The target is a helix-turn-helix transcriptional regulator from Clostridium.

Target sequence: VRRGGDYLSSVIKAARNLRGYTQEDLAKCIGISTRTYGRKESNPDSFTVSEIKKIAEILNVEKEIFFKNKLTVKVI

Starting minibinder sequence: PSRDDLVFAVMEDYVEELLRNIGDRRRLEEIVREIARRIGRALGAEPLFDRILIITENSPRERLVVITMQFRKPSGREIKVLVAVLEPLPQ

The predicted pose of the binder on its target:
């Protein structure tokens, strides 16, 4: 089942773009190659727990990533 | 009320319309511009329409619309907003 993956992929991508980070920026922060990051961003079930927690912290979307609601709002 | 609360109140009016139009990109863009105008009025900030991002995922398991919007206050300070609308579908 990839339901959480589609949501997670979209939220991570949106938050990253909103903050102006590239995939390379996040890849460096979590210690993987840019290519690997891109693949995992599109299929987030492949992130380790440590990786996803770090991404959530960096993007300041911990609530948004770990609690899935019908309507989610974050003002930065 | 917080800024999150103000944005949430605006978005509540658009949840069903966004989901109903998830397959119509042109219509989604029109809806989101209207949303941005209303959020801008609520926050006292001008929407930056050229910075709107809309991501949709429409699968057998769920419908998802993720929107980012940016605004500029008269002071020059920017406000950045992420919203996500998720509707699980029966399996």
């Amino acid at each position: 089942v990839r339901r959480g993956g589609d949501y997670l992929s979209s939220v991570i991508k949106a938050a990253r773009n909103l903050r102006g980070y590239t995939q390379e920026d996040l890849a460096k922060c979590i210690g993987i190659s840019t290519r690997t990051y891109g693949r995992k961003e599109s299929n987030p079930d492949s992130f380790t727990v440590s990786e996803i927690k770090k991404i959530a912290e960096i993007l300041n979307v911990e609530k948004e990533i770990f609690f899935k609601n019908k309507l989610t709002v974050k003002v930065i | 009320p917080s800024r999150d609360d103000l944005v949430f109140a605006v978005m509540e009016d658009y949840v069903e319309e966004l989901l109903r139009n998830i397959g119509d990109r042109r219509r989604l863009e029109e809806i989101v511009r209207e949303i941005a105008r209303r959020i801008g009025r609520a926050l006292g900030a001008e929407p930056l329409f050229d910075r709107i991002l809309i991501i949709t995922e429409n699968s057998p398991r769920e419908r998802l619309v993720v929107i980012t919007m940016q605004f500029r206050k008269p002071s020059g300070r920017e406000i950045k907003v992420l919203v996500a609308v998720l509707e699980p579908l029966p399996q």

Every structure and binding outcome described here was predicted by computation, and none was measured.

## Mutant 1

For the binder carrying Asp4 to Phe, Thr68 to Met and Lys80 to Arg, predicted affinity declined sharply. Originally, Asp4 hydrogen-bonded to the backbone of target Val75, Thr68 lay against target Ala14 and Leu18, and Lys80 bonded to the backbones of target Leu18 and Ile76. The mutant could not be placed reliably, so no single mutation could be blamed. The starting design remained the current lead.

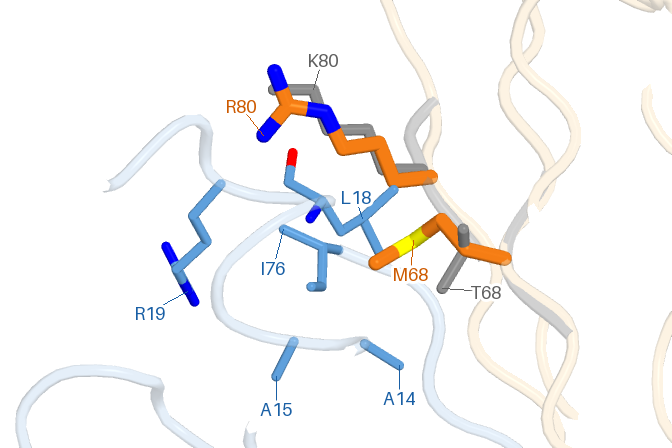
Lys80 to Arg and Thr68 to Met, overlaid on the earlier pose near target Ala14, Leu18 and Ile76, with old side chains gray, new ones orange and target residues blue. In every panel, a dashed line is a polar contact in that particular model; the description keeps to bonds found in a majority of the models.

## Mutant 2

In the Leu86 to Tyr mutant, predicted recognition of the target was greatly improved over the current lead. Both side chains, on the binder's third strand, touched target Tyr7 and Lys68, and the backbone hydrogen bond with target Lys70 persisted. Since the partners were unchanged, the larger aromatic ring probably covered the same surface more fully. This mutant became the current lead.

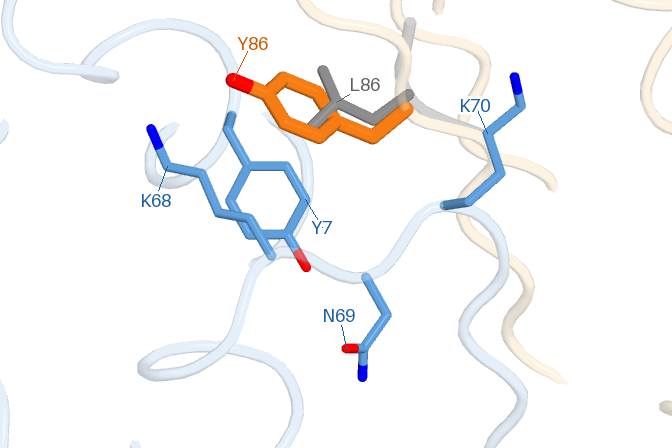
Leu86 to Tyr beside target Tyr7, Lys68 and Lys70.

## Mutant 3

With Leu64 to Tyr and Lys80 to Leu, the binder was expected to bind more avidly. On the second strand, Leu64 had touched only target Tyr7; tyrosine also reached Asp6 and hydrogen-bonded to Ser10 and the Gly5 backbone. On the third strand, Leu80 gave up lysine's hydrogen bond to target Leu18 but nestled against both Leu18 and Ile76, a good nonpolar match. Either mutation could explain the gain, and both were carried forward.

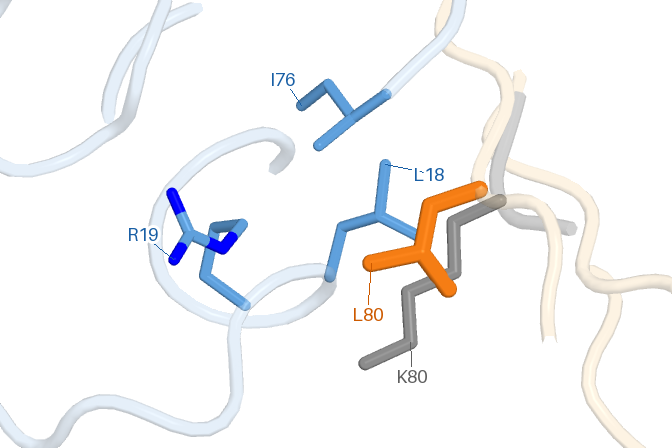
Lys80 to Leu beside target Leu18, Arg19 and Ile76.

## Mutant 4

For the mutant combining Asp4 to Glu and Gly40 to Ala, computed affinity held about steady. Glu4, in the binder's first helix, preserved the bond to the backbone of target Val75 and additionally touched Val73 and Lys74, without evident benefit. Position 40, in the second helix, made no lasting target contact in either form. Neither mutation was kept.

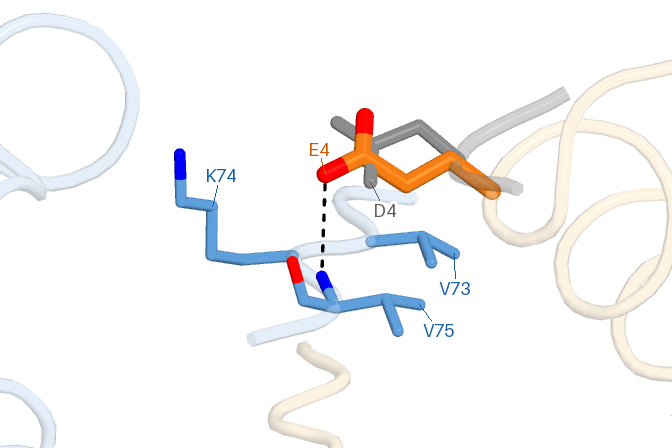
Asp4 to Glu beside target Val73, Lys74 and Val75.

## Mutant 5

With Asp4 to Val, Thr68 to Trp and Tyr86 to Arg, modelled recognition was far poorer than in the current lead. No dependable complex emerged, and the mutant was dropped. Valine cannot supply aspartate's side-chain bond to target Val75, tryptophan may have crowded target Ala14 and Leu18, and arginine removed the ring beside target Tyr7, but these possible costs could not be separated.

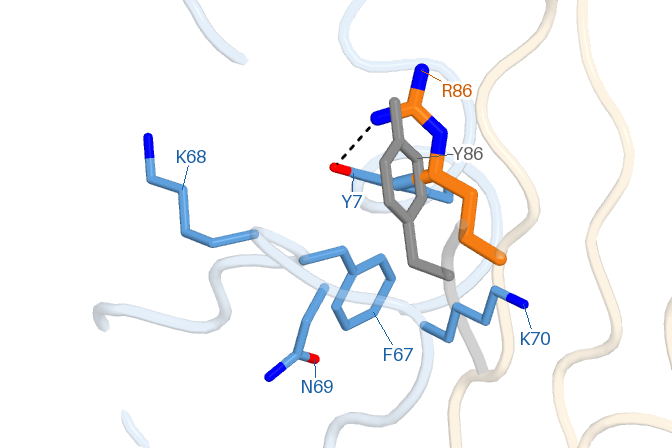
Tyr86 to Arg with target Tyr7, Lys68 and Lys70.

## Mutant 6

With Tyr64 to Lys, Leu80 to Tyr and Val83 to Glu, the binder was predicted to bind much less avidly. Its position on the target became too uncertain to assign contacts. Binder Val83 had rested against the nonpolar target Val73, plausibly a poor neighbor for a carboxylate, though the other two mutations also altered interface residues. The current lead stood.

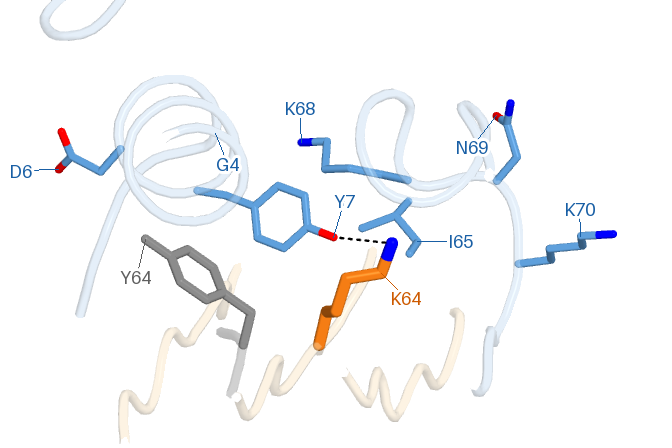
Tyr64 to Lys with target Asp6, Tyr7 and Lys68.

## Mutant 7

For the mutant carrying Tyr64 to Leu, Gln70 to Val and Ala84 to Ile, predicted affinity improved. On the binder's third strand, Ala84 had touched target Tyr7; isoleucine reached Val11 and Thr72 as well, retaining the backbone bond with Thr72. The restored Leu64 lost tyrosine's hydrogen bonds, and Val70 only grazed target Leu18, where glutamine had made fuller contact. Added nonpolar burial at position 84 was a likely source of the gain, although it was not tested alone. All three mutations entered the current lead.

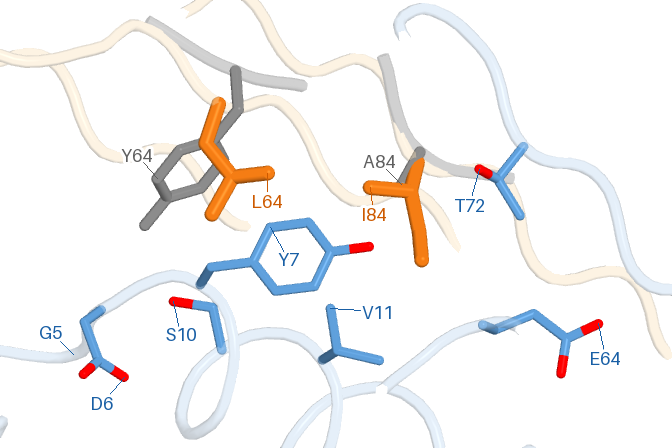
Ala84 to Ile and Tyr64 to Leu near target Tyr7, Ser10, Val11 and Thr72.

## Mutant 8

In the Glu57 to Thr mutant, computed recognition roughly equaled that of the current lead. Glu57, on the binder's first strand, had only brushed target Arg2 and Ser10, whereas threonine lay against Asp6. Removing a negative charge near an aspartate might seem helpful, but this position appeared too loosely engaged to matter. Glutamate was retained.

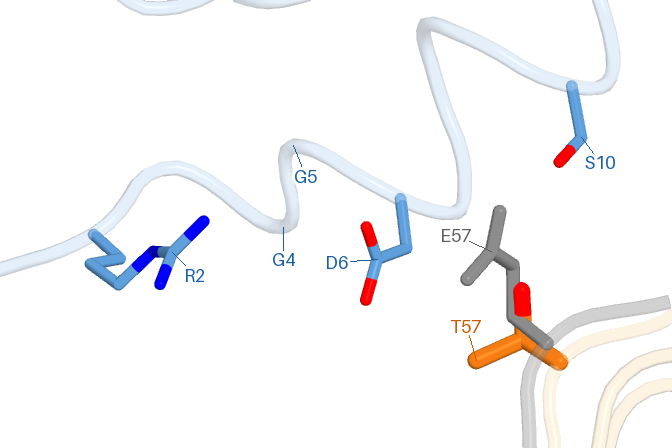
Glu57 to Thr near target Arg2, Asp6 and Ser10.

## Mutant 9

With Thr68 to Leu, the binder was expected to bind far less avidly. Threonine, on the second strand, had fitted against both Ala14 and Leu18 of a target helix. Leucine touched only Leu18, and binder Ile55 lost its contact with target Lys13. This single mutation suggested that the helix sits too close to the binder's sheet to accept a larger side chain here. Threonine stayed.

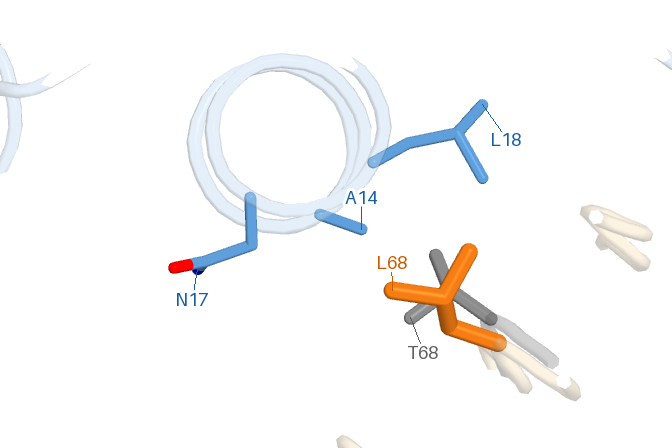
Thr68 to Leu beside target Ala14, Asn17 and Leu18.

## Mutant 10

For the combination of Ile55 to Val, Leu82 to His and Glu87 to Asp, modelled affinity fell steeply. The shorter Val55 kept target Ala14 but lost Lys13. His82 maintained the backbone bond with target Lys74, and Asp87 the salt bridge with target Lys70. Elsewhere, binder Thr68 parted from target Ala14, and binder Ile84 no longer rested against target Thr72. The sheet may have seated less snugly, through the smaller valine, the more polar histidine or both. The mutant was set aside.

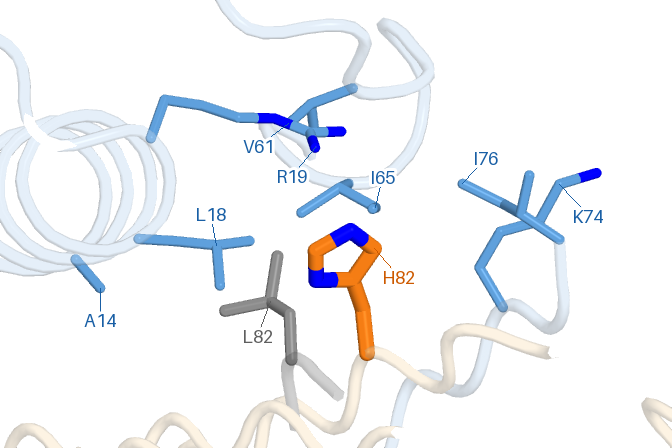
Leu82 to His among target Ala14, Leu18, Val61 and Lys74.

## Mutant 11

In the mutant with Glu12 to Asp, Glu57 to Lys and Glu87 to Ile, predicted recognition about matched the current lead. Binder residue 12 still only skimmed target Leu71, and Lys57 touched target Asp6 without forming a salt bridge. Ile87 replaced the salt bridge to target Lys70 with simple contact, suggesting that this charge pair was dispensable. None of the mutations was adopted.

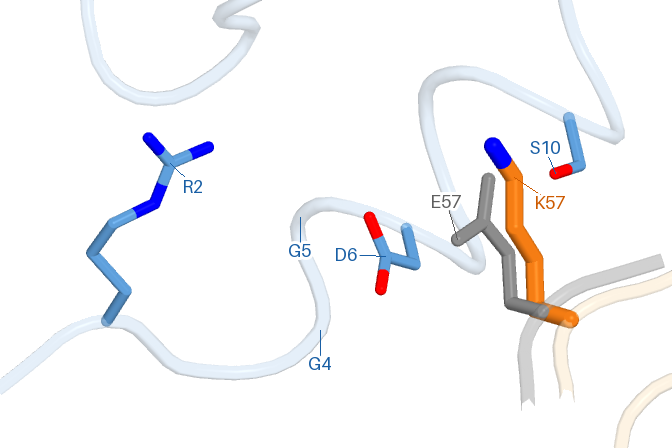
Glu57 to Lys near target Arg2, Asp6 and Ser10.

## Mutant 12

With Val66 to Ile, Val70 to Ile and Val83 to Lys, the binder was predicted to hold the target much more weakly. Each valine had made only glancing contact, whereas Ile66 met target Ser10 and Val11, Ile70 met target Leu18, and Lys83 met target Val73. However, the binder's first helix lost the Asp4 bond to target Val75, the Val7 contact with target Val73 and the Phe8 contact with target Leu71. Extra bulk or charge on the sheet may have pried the target strand away from that helix. The current lead was unchanged.

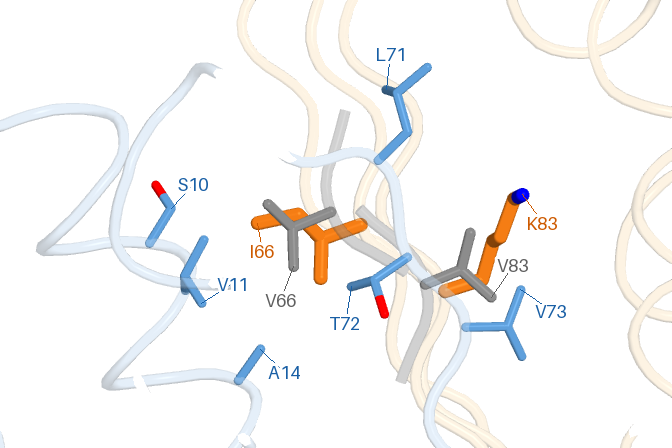
Val66 to Ile and Val83 to Lys near target Ser10, Val11 and Val73.

## Mutant 13

For the mutant pairing Val7 to Asp with Phe8 to Val, computed affinity declined. Both first-helix positions still touched target Val73, but residue 7 lost target Val75 and residue 8 lost target Leu71. Binder Asp4 and Val81 also ceased to rest against Val75. A new charge and a smaller side chain probably covered this nonpolar strand less well, and neither was kept.

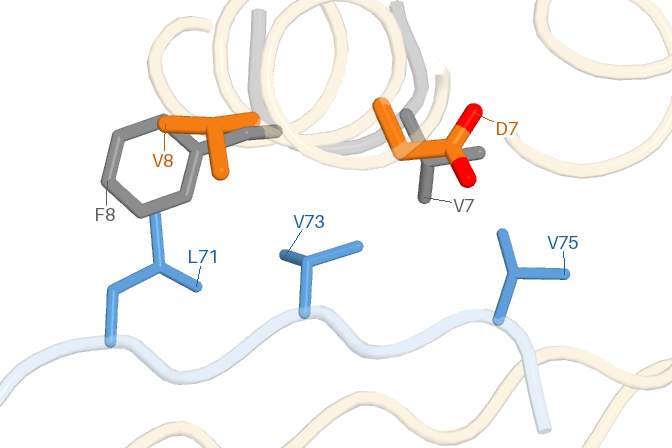
Val7 to Asp and Phe8 to Val beside target Leu71, Val73 and Val75.

## Mutant 14

In the mutant with Arg3 to Met, Thr68 to Ile and Tyr86 to Thr, predicted recognition was much poorer than in the current lead. The binder shifted on the target, although residue 3 still touched target Val75. Ile68 met target Val11 instead of Ala14 and Leu18, while Thr86 kept its backbone bond but lost target Tyr7 and Lys68. Both positions had been sensitive to single mutations, so both may have contributed. The mutant was discarded.

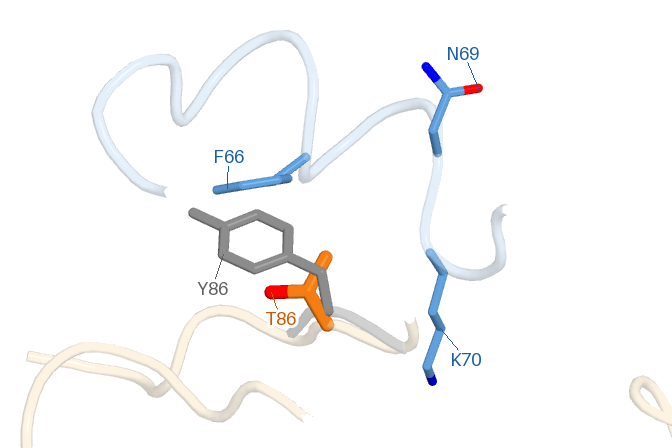
Tyr86 to Thr near target Phe66, Asn69 and Lys70, with the old binder overlaid on the new pose.

## Mutant 15

With Val81 to Asp and Leu82 to His, the binder was expected to bind far less avidly. No trustworthy arrangement of the complex was found. Val81 had leaned on target Val75, and Leu82 had shared a backbone bond with target Lys74, so polar replacements may have disrupted this largely nonpolar stretch of strand pairing. The current lead was retained.

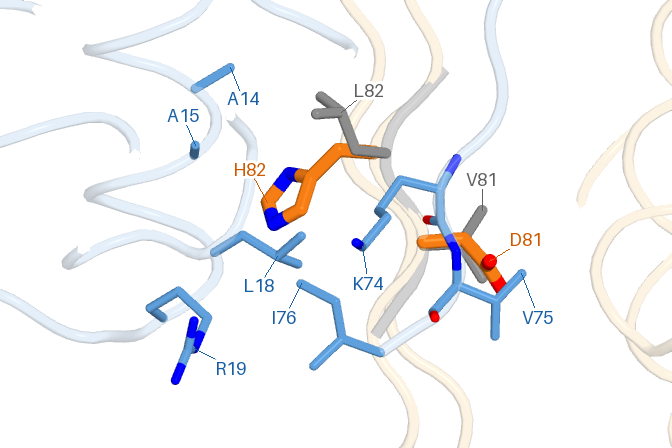
Leu82 to His and Val81 to Asp, overlaid on the earlier pose near target Leu18, Lys74 and Val75.

## Mutant 16

For the mutant with Phe8 to Arg and Glu16 to Asp, predicted affinity was essentially unchanged. In the binder's first helix, Arg8 lost target Leu71 but still touched Val73, perhaps through the nonpolar stem of its side chain. The shorter Asp16 gave up the salt bridge with target Lys70. Neither lost contact appeared essential, and neither mutation was carried forward.

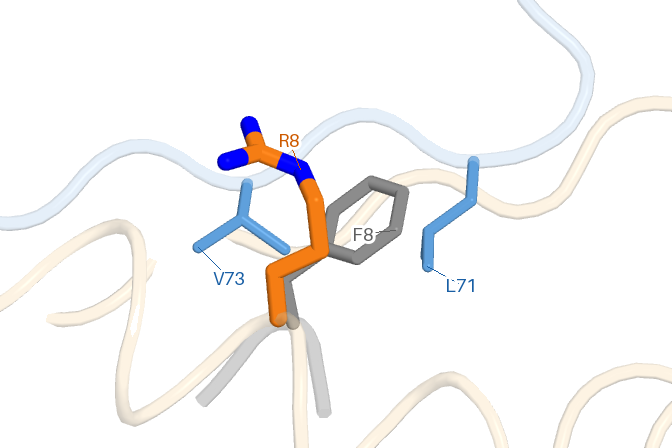
Phe8 to Arg beside target Leu71 and Val73.

## The resulting design

The best design overall was mutant 7, predicted to bind far better than the start. It carried Gln70 to Val, Lys80 to Leu, Ala84 to Ile and Leu86 to Tyr, with position 64 back at leucine.

Final sequence: PSRDDLVFAVMEDYVEELLRNIGDRRRLEEIVREIARRIGRALGAEPLFDRILIITENSPRERLVVITMVFRKPSGREILVLVIVYEPLPQ

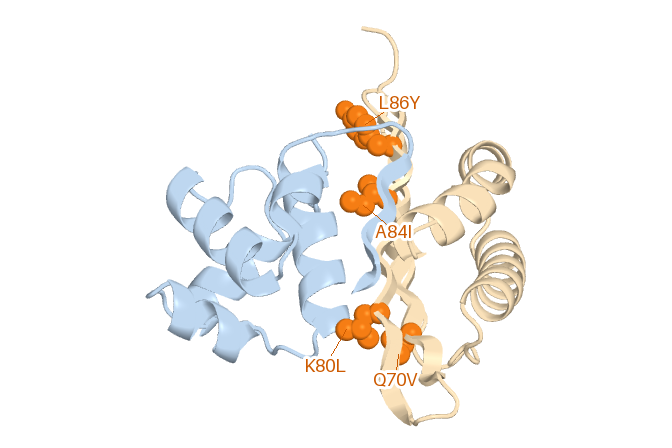
The whole final complex, with the target pale blue, the binder pale orange and side chains that differ from the start as orange spheres.

The predictions favored a binder whose third strand paired with the target backbone from Lys70 to Ile76, through positions 80, 82, 84 and 86. Tyrosine at 86, against target Tyr7 and Lys68, was the clearest preference. Nonpolar leucine at 80 and isoleucine at 84 also appeared suitable, though each arrived with other mutations. Facing target Ala14 and Leu18, position 68 did best as a compact threonine, with binder Ile55 alongside; every mutant with a larger residue at 68 fared far worse.

On the binder's first helix, the predictions favored an acidic hydrogen-bonding residue at 4 and nonpolar cover for target Val73 and Val75, including valine at 7. They argued against charged or polar residues at binder positions 7 and 81 to 83, although that evidence came only from combined mutations. Changing the charge at binder position 57, or removing either salt bridge to target Lys70, made little predicted difference.